# Minibinder design against a MazZ domain

A binder for this dATP/dGTP diphosphohydrolase MazZ domain-containing protein faces a mixed, largely helical surface. Aliphatic and aromatic side chains lie among lysines, arginines and carboxylates, so covering the nonpolar groups risks burying a charge without a partner. All structures and binding effects described here were computed, and none was measured.

Target sequence: MNIQCKSLRQLVEAQREFSVKAFGTHNITSGVHAHLLEEIKEVRLDPQDLTEWADCFILALDGAHRTGKPLAFIATRINELIKKPTVGMLEINSLNTFEDIVIKCGEDSIGYCETWCYFAALLVRVMERETTFYIPELYAAVEKKQAANMARDWGDHSEQDPSKPINHKRTPEEELRKQQEESLDRVED

Starting binder, 65 residues: MSKLFDSIFDRIKKNNPELTNSQIVYITLFIIFFELDDVDRVTEAAKKEIAKGDGDNSPVLKEFQ

Computed backbone of the complex, before any changes:
């Protein structure tokens, strides 16, 4: 089965383009860290939903570009980290361990581009361990999500016409769904 | 949490109380991804990279990769 997908470089560029249009050029990563933790819970609720893995990967890219490093560096670094799985990786590539690692970083300083690149690479390994999904499927899902995000934010902002419905608000409904997952909240290790 | 990850993280944190958790996570992941043995030596090199600031594209740790 051949799945056509964009290159990682193209996905990083698309993420920067969306983020700038949606949030401006302010490069704060603490909110991205908090959103990644919430999205990991969505993956746990339905690990066979590829779009939840795509959301996590998008957040890793979003954190990486906000650190201000060149987009080519980000894509190259993530590709280098993905290229050679190692025995040590098998020790840390479970979803629970990935979540614990992100928690351990804390909110105080995920300003290092490398850290976000490691999150992206480790997420791929976690997905490959926990599911049958593979990189081309993930990248195709990321591209689709990025296109939907771009269309939604454009509609939310570009009009300010009270006669047109605003159909695509993202954050409050995502937060509500997050609250509803608490009944499946944790499997203690 | 991974026993390997905790072993490395806790050693770095104990020996380098001035580092933030995010910095220690970065160094720990670097050590694990590249299967490095000398935690203390890698950590000292990483501290030099960190001191150079976030805008540096010339990672000190490249020699370990």
């Amino acid at each position: 089965m051949n799945i056509q997908c964009k290159s990682l470089r193209q996905l990083v560029e698309a993420q920067r383009e969306f983020s700038v249009k949606a949030f401006g050029t302010h490069n704060i990563t603490s909110g991205v860290h908090a959103h990644l933790l919430e999205e990991i819970k969505e993956v746990r609720l339905d690990p066979q939903d590829l779009t939840e893995w795509a959301d996590c990967f998008i957040l890793a890219l979003d954190g990486a570009h906000r650190t201000g490093k060149p987009l080519a560096f980000i894509a190259t670094r993530i590709n280098e980290l993905i290229k050679k799985p190692t025995v040590g990786m098998l020790e840390i590539n479970s979803l629970n361990t990935f979540e614990d690692i992100v928690i351990k970083c804390g909110e105080d300083s995920i300003g290092y581009c490398e850290t976000w690149c490691y999150f992206a690479a480790l997420l791929v390994r976690v997905m490959e361990r926990e599911t049958t999904f593979y990189i081309p499927e993930l990248y195709a899902a990321v591209e689709k999500k990025q296109a939907a995000n771009m269309a939604r934010d454009w509609g939310d902002h570009s009009e300010q016409d009270p006669s047109k419905p605003i159909n695509h608000k993202r954050t409050p409904e995502e937060e509500l769904r997050k609250q509803q997952e608490e009944s499946l909240d944790r499997v203690e290790d | 949490m991974s026993k390997l990850f905790d072993s490395i993280f806790d050693r770095i944190k104990k020996n380098n109380p001035e580092l933030t958790n995010s910095q220690i996570v970065y160094i720990t992941l670097f050590i694990i991804f590249f299967e490095l043995d000398d935690v203390d030596r890698v950590t000292e090199a990483a501290k030099k990279e960190i001191a150079k600031g976030d805008g540096d594209n010339s990672p000190v740790l490249k020699e370990f990769q």

The starting design met the target mainly through its first two helices. Each round made substitutions in the binder and compared the variant with the working design, the best one up to that point.

## Round 1: Y26N, F33M, E35G

The Y26N, F33M, E35G variant was built from the starting design and was predicted to bind far more weakly. No reliable pose emerged. Binder Tyr26 and Phe33 had both lain against target Tyr118, and binder Glu35 had hydrogen-bonded to the backbone of target Val87. Losing two rings and that bond together may have removed too much support.

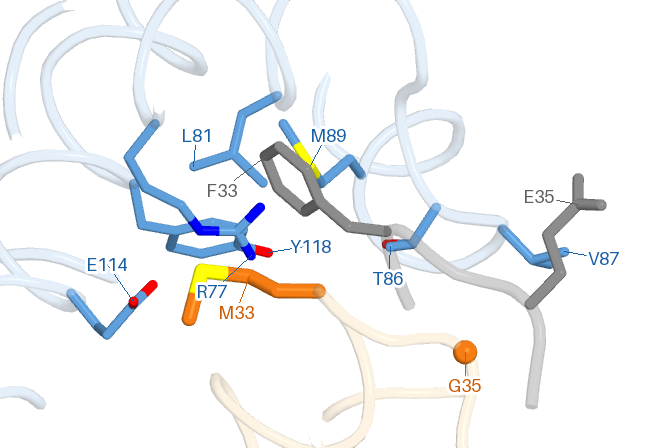
F33M and E35G near target Leu81, Val87 and Tyr118, with old side chains gray, new ones orange and target residues blue. In every panel, a dashed line is a polar contact in that particular model; the description keeps to bonds found in a majority of the models.

## Round 2: M1W, F9E

If tested, M1W with F9E would be expected to come out far behind the working design. Binder Met1 had touched target Asp100 and Ile101, while binder Phe9 had rested on target Lys104. The variant could not be placed with confidence, although glutamate might seem a natural partner for lysine. The ring may have been covering the lysine's hydrocarbon stem.

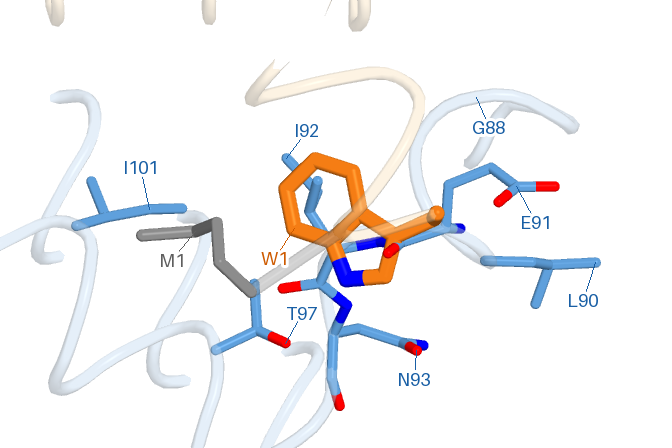
M1W, overlaid on the earlier pose, near target Glu91, Ile92 and Ile101.

## Round 3: L29F, F34L, D54S

Versus the working design, the L29F, F34L, D54S variant was predicted to be the weaker binder. Binder Phe29 kept the leucine's contacts with target Ile101 and Tyr118 and added Thr115, Phe119 and Leu122. However, the pose shifted, binder Leu34 lost target Leu81, and binder Ser54 made no lasting contact. Wider packing at one position did not ensure a better overall fit.

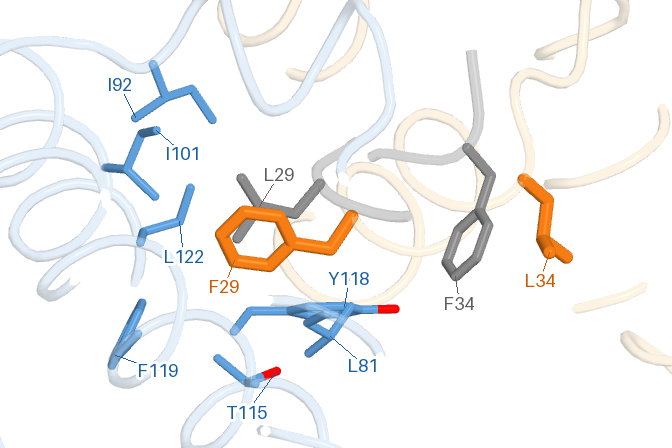
L29F and F34L with target Leu81, Ile101, Tyr118 and Phe119.

## Round 4: F5M, L29Y, I50V

With F5M, L29Y and I50V, predicted affinity fell sharply and the pose became uncertain. Binder Phe5 and Leu29 had both packed against target Ile101, and binder Ile50 against target Tyr112. The substitutions may have disturbed this nonpolar packing, partly by introducing a hydroxyl that is costly to bury.

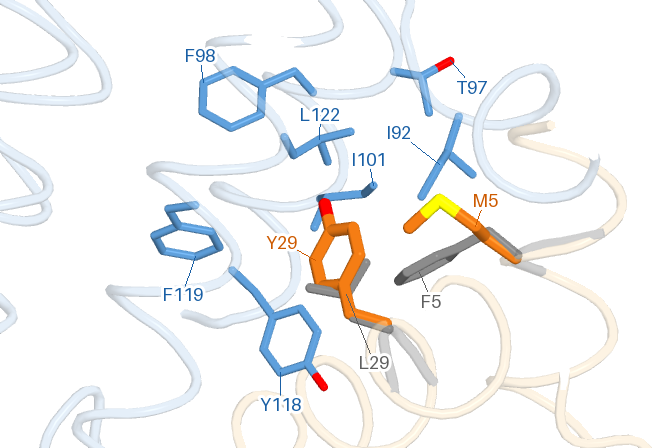
L29Y and F5M, overlaid on the earlier pose, near target Ile92, Ile101 and Tyr118.

## Round 5: F33S, E35N

F33S and E35N left predicted affinity about unchanged. Binder Ser33 gave up the ring's contacts with target Leu81 and Met89 but hydrogen-bonded to Arg77 and Tyr118. Binder Asn35 stayed against target Thr86 without the backbone bond to Val87. New polar contacts apparently offset the losses, and the starting design remained the working design.

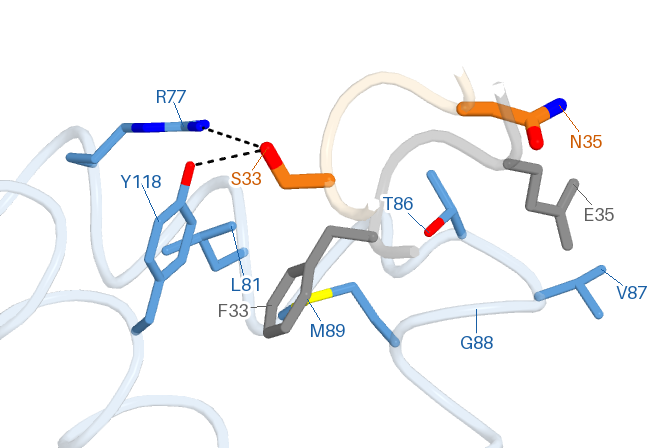
F33S and E35N with target Arg77, Thr86 and Tyr118.

## Round 6: F30E, F34Y, L61D

The F30E, F34Y, L61D variant was modelled as the stronger binder and became the working design. Binder Phe30 had only grazed target Tyr118. In a shifted pose, Glu30 hydrogen-bonded to it and formed a salt bridge with target Arg77, despite the like charge of target Glu114 nearby. Binder Tyr34 traded target Leu81 for Lys84 and a hydrogen bond to Arg77, while binder Asp61 made no stable contact. Engaging the arginine plausibly helped.

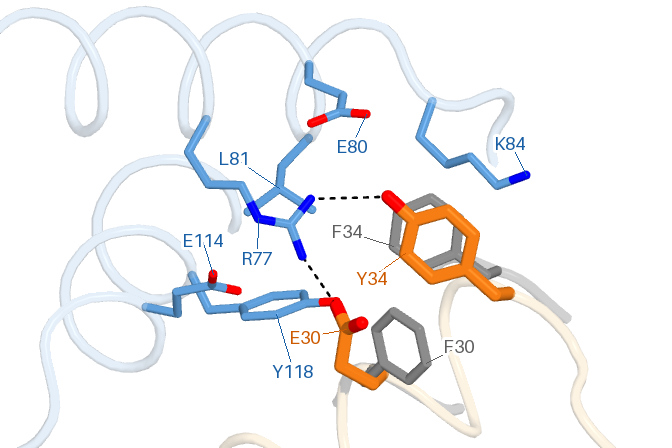
F34Y and F30E with target Arg77, Lys84, Glu114 and Tyr118.

## Round 7: S2A, D6Q, L29V

S2A, D6Q and L29V together were expected to leave the binder far behind the working design. No dependable pose was found. Binder Ser2 had hydrogen-bonded to target Glu91, binder Asp6 had paired with target Lys104, and binder Leu29 had reached target Ile101, Tyr118 and Leu122. The variant lacked the hydroxyl, the charge and the leucine's reach, and any of these could have mattered.

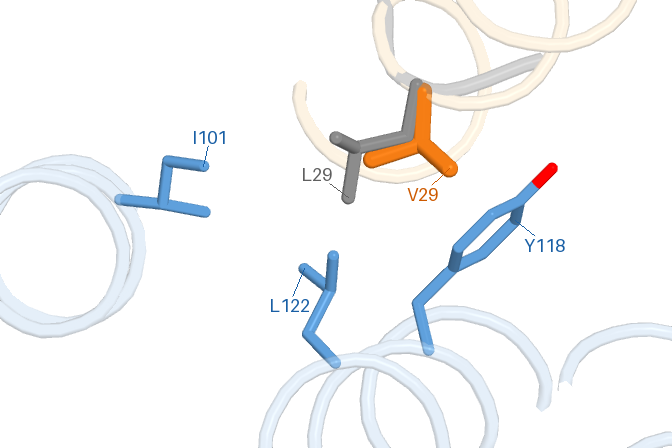
L29V, overlaid on the earlier pose, near target Ile101, Tyr118 and Leu122.

## Round 8: T20H, N57Y, K62H

The T20H, N57Y, K62H variant was predicted to bind more weakly than the working design. Binder Thr20 had hydrogen-bonded to target Asp108, which His20 only brushed, and binder Ser22 lost its backbone bond to the same aspartate. Binder Tyr57 and His62 found no lasting partners. A looser hold on this target loop may explain the decline.

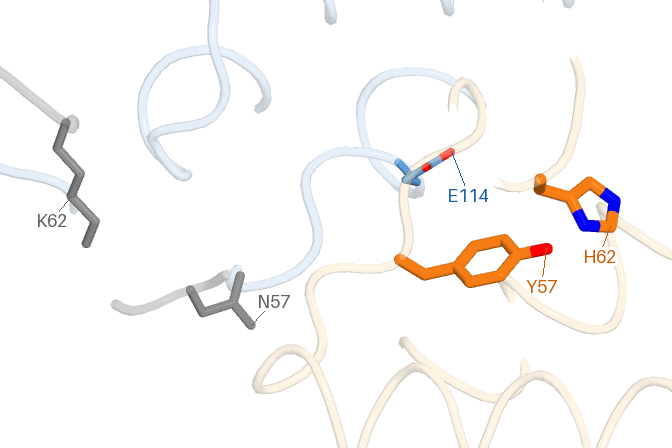
N57Y and K62H near target Glu114, with the old binder overlaid on the new pose.

## Round 9: Y26F, N57F

Modified through Y26F and N57F, the binder lost predicted affinity. Binder Phe26 still lay against target Glu114 and Tyr118, but lost Tyr112 and the hydroxyl's bond to Glu114. Binder Phe57 reached target Tyr112, yet the salt bridge from binder Asp6 to target Lys104 disappeared. The new ring contact seemingly did not repay the lost polar ones.

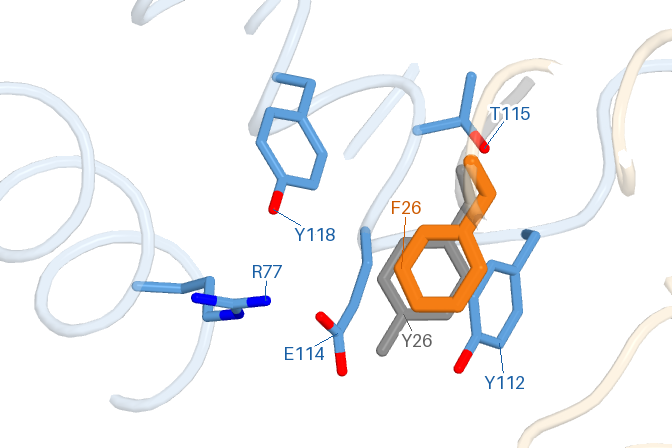
Y26F with target Tyr112, Glu114 and Tyr118.

## Round 10: L29R, E35R

L29R and E35R greatly lowered predicted affinity and left no credible pose. Binder Glu35 had been only lightly touching target Val87, whereas binder Leu29 had sat among target Ile101, Tyr118 and Leu122. Placing a charge in that nonpolar patch was the likelier problem, though it was not tested alone.

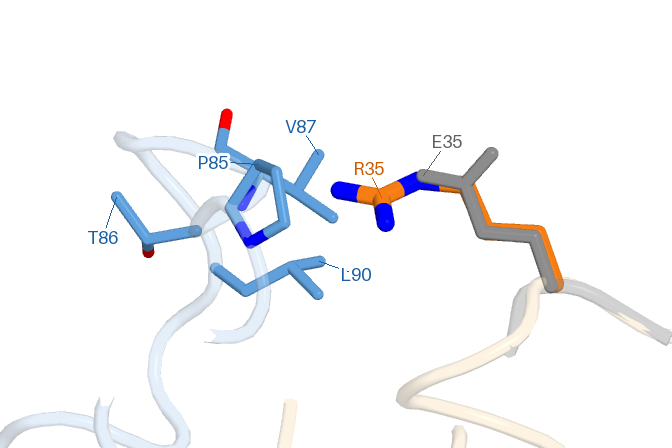
E35R, overlaid on the earlier pose, near target Thr86 and Val87.

## Round 11: F9D, D10E, S22K

The F9D, D10E, S22K variant was computed to bind far more weakly, with no settled pose. Binder Ser22 had hydrogen-bonded to target Asp108, Tyr112 and Thr115, in a space probably too tight for lysine. Beside target Lys104, binder Phe9 again became an acid, while D10E lengthened a side chain that had hardly made contact.

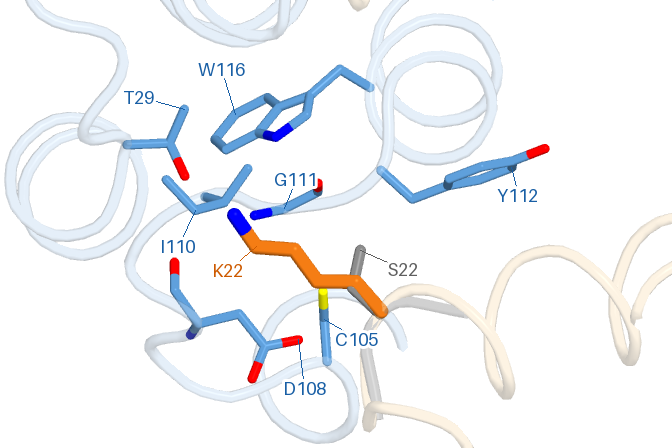
S22K, overlaid on the earlier pose, near target Cys105, Asp108 and Tyr112.

## Round 12: F5V, F9E, F33V

If tested, F5V, F9E and F33V would be expected to fall far short of the working design. The binder's position could not be resolved. Its Phe5 and Phe9 had flanked target Lys104, and its Phe33 had spanned a patch including target Leu81, Ile92 and Tyr118. Since Ser33 had been tolerated in round 5, the first helix was a reasonable suspect, though the pose had since changed.

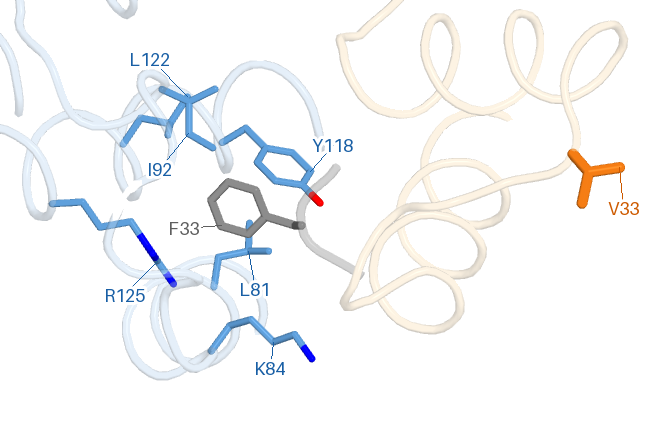
F33V, overlaid on the earlier pose, near target Leu81, Ile92 and Tyr118.

## Round 13: E18D, E30F, N57F

The E18D, E30F, N57F variant was predicted to be the stronger binder, and it became the working design. Restoring binder Phe30 gave up the salt bridge to target Arg77, but kept packing on Tyr118 and removed a charge beside Glu114. Binder Phe57 lay against target Tyr112 and Glu114, while binder Asp18 had no regular partner. The pose shifted, bringing binder Leu29 onto target Phe119. Better nonpolar packing may have outweighed the lost polar bonds.

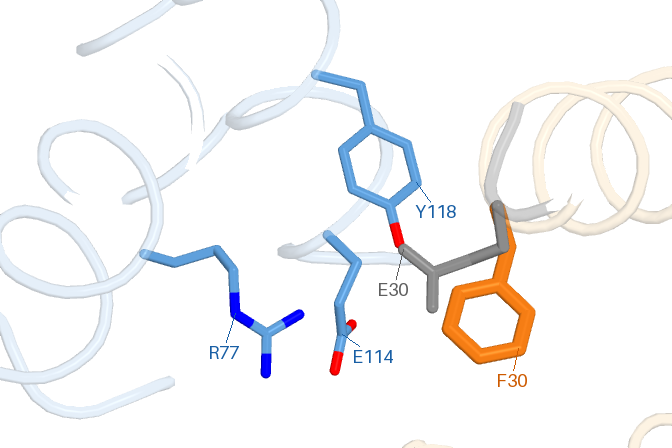
E30F with target Arg77, Glu114 and Tyr118.

## Round 14: Y26F, E35D

With Y26F and E35D, predicted affinity rose, and both were carried forward. Binder Phe26 kept all the tyrosine's contacts, with target Tyr112, Glu114 and Tyr118. Unlike in round 9, the hydroxyl had no bond to Glu114 to lose, which may explain the different result. Binder Asp35 stayed against target Thr86 and moved its hydrogen bond from the backbone of Val87 to that of Gly88. Either substitution could have supplied the gain.

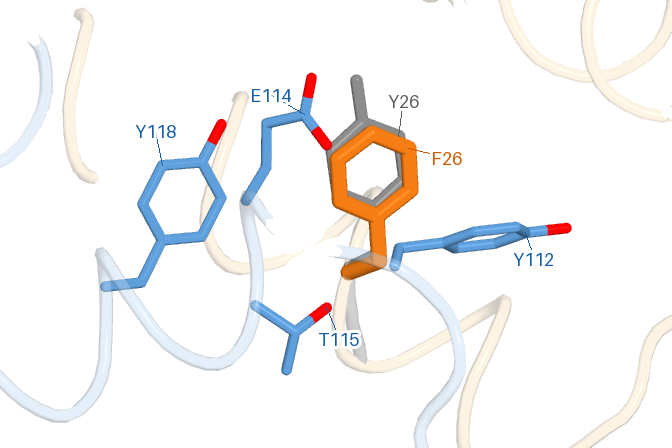
Y26F with target Tyr112, Glu114, Thr115 and Tyr118.

## Round 15: N21D, F26L, Y34Q

N21D, F26L and Y34Q lowered predicted affinity. Binder Asp21 left target Cys105 and only skimmed Lys104. Binder Leu26 touched target Ser109 and Tyr112 but lost Glu114 and Tyr118, and binder Gln34 lost target Leu81. The smaller side chains apparently could not cover what the rings had.

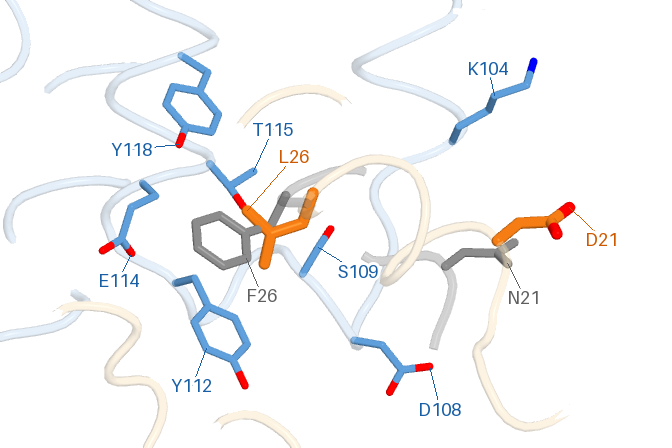
F26L and N21D with target Lys104, Ser109, Tyr112 and Tyr118.

## Round 16: L4V, D56S, F57Y

The L4V, D56S, F57Y variant was predicted to be the weaker binder by a wide margin. Binder Val4 kept target Glu91 but lost Gly88, and binder Ser56 remained peripheral. Binder Tyr57 scarcely reached target Tyr112, which also lost its hydrogen bond from binder Gln23. These modest changes did not fully explain so large a drop.

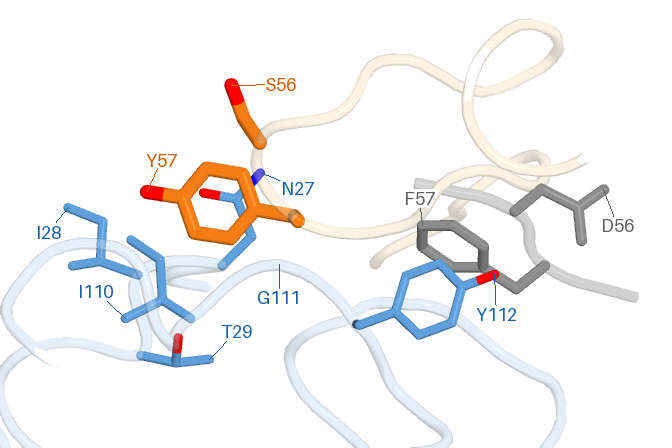
F57Y and D56S near target Gly111 and Tyr112, with the old binder overlaid on the new pose.

## The resulting design

The best design came from round 14 and was predicted to bind far better than the start, with a confidently modelled interface. It carried E18D, Y26F, F34Y, E35D, N57F and L61D.

Final sequence: MSKLFDSIFDRIKKNNPDLTNSQIVFITLFIIFYDLDDVDRVTEAAKKEIAKGDGDFSPVDKEFQ

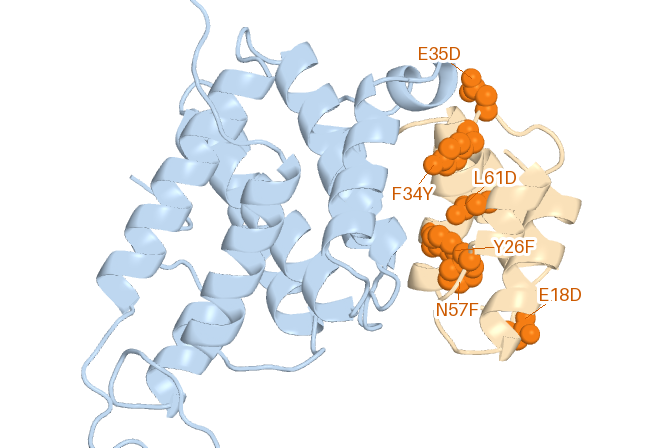
The final complex, with the target pale blue, the binder pale orange and side chains that differ from the start as orange spheres.

## What this target wants

The predictions favored a nonpolar face on the binder's second helix, with Phe26, Leu29, Phe30 and Phe33 gathered around target Tyr118 and Tyr34 against target Leu81. On the first helix, they favored Phe5 on target Ile101 and Phe9 on target Lys104. Binder position 26 suited an aromatic ring, with the hydroxyl's value apparently depending on pose, while position 33 also tolerated serine.

Around that face, the favored arrangement placed a small binder Ser22 by the backbone of target Ser109, binder Gln23 and Phe57 on target Tyr112, and binder Asp35 by the backbone of target Gly88. In the final pose, binder Asp61 paired with target Arg77, though it lay close to target Glu114.

The predictions argued against replacing binder Leu29 or Phe5, and against an acid at binder position 9, lysine at 22 or tyrosine at 57. Every substitution came with others, so these preferences remain inferences, best supported where they recurred, as at positions 9 and 29.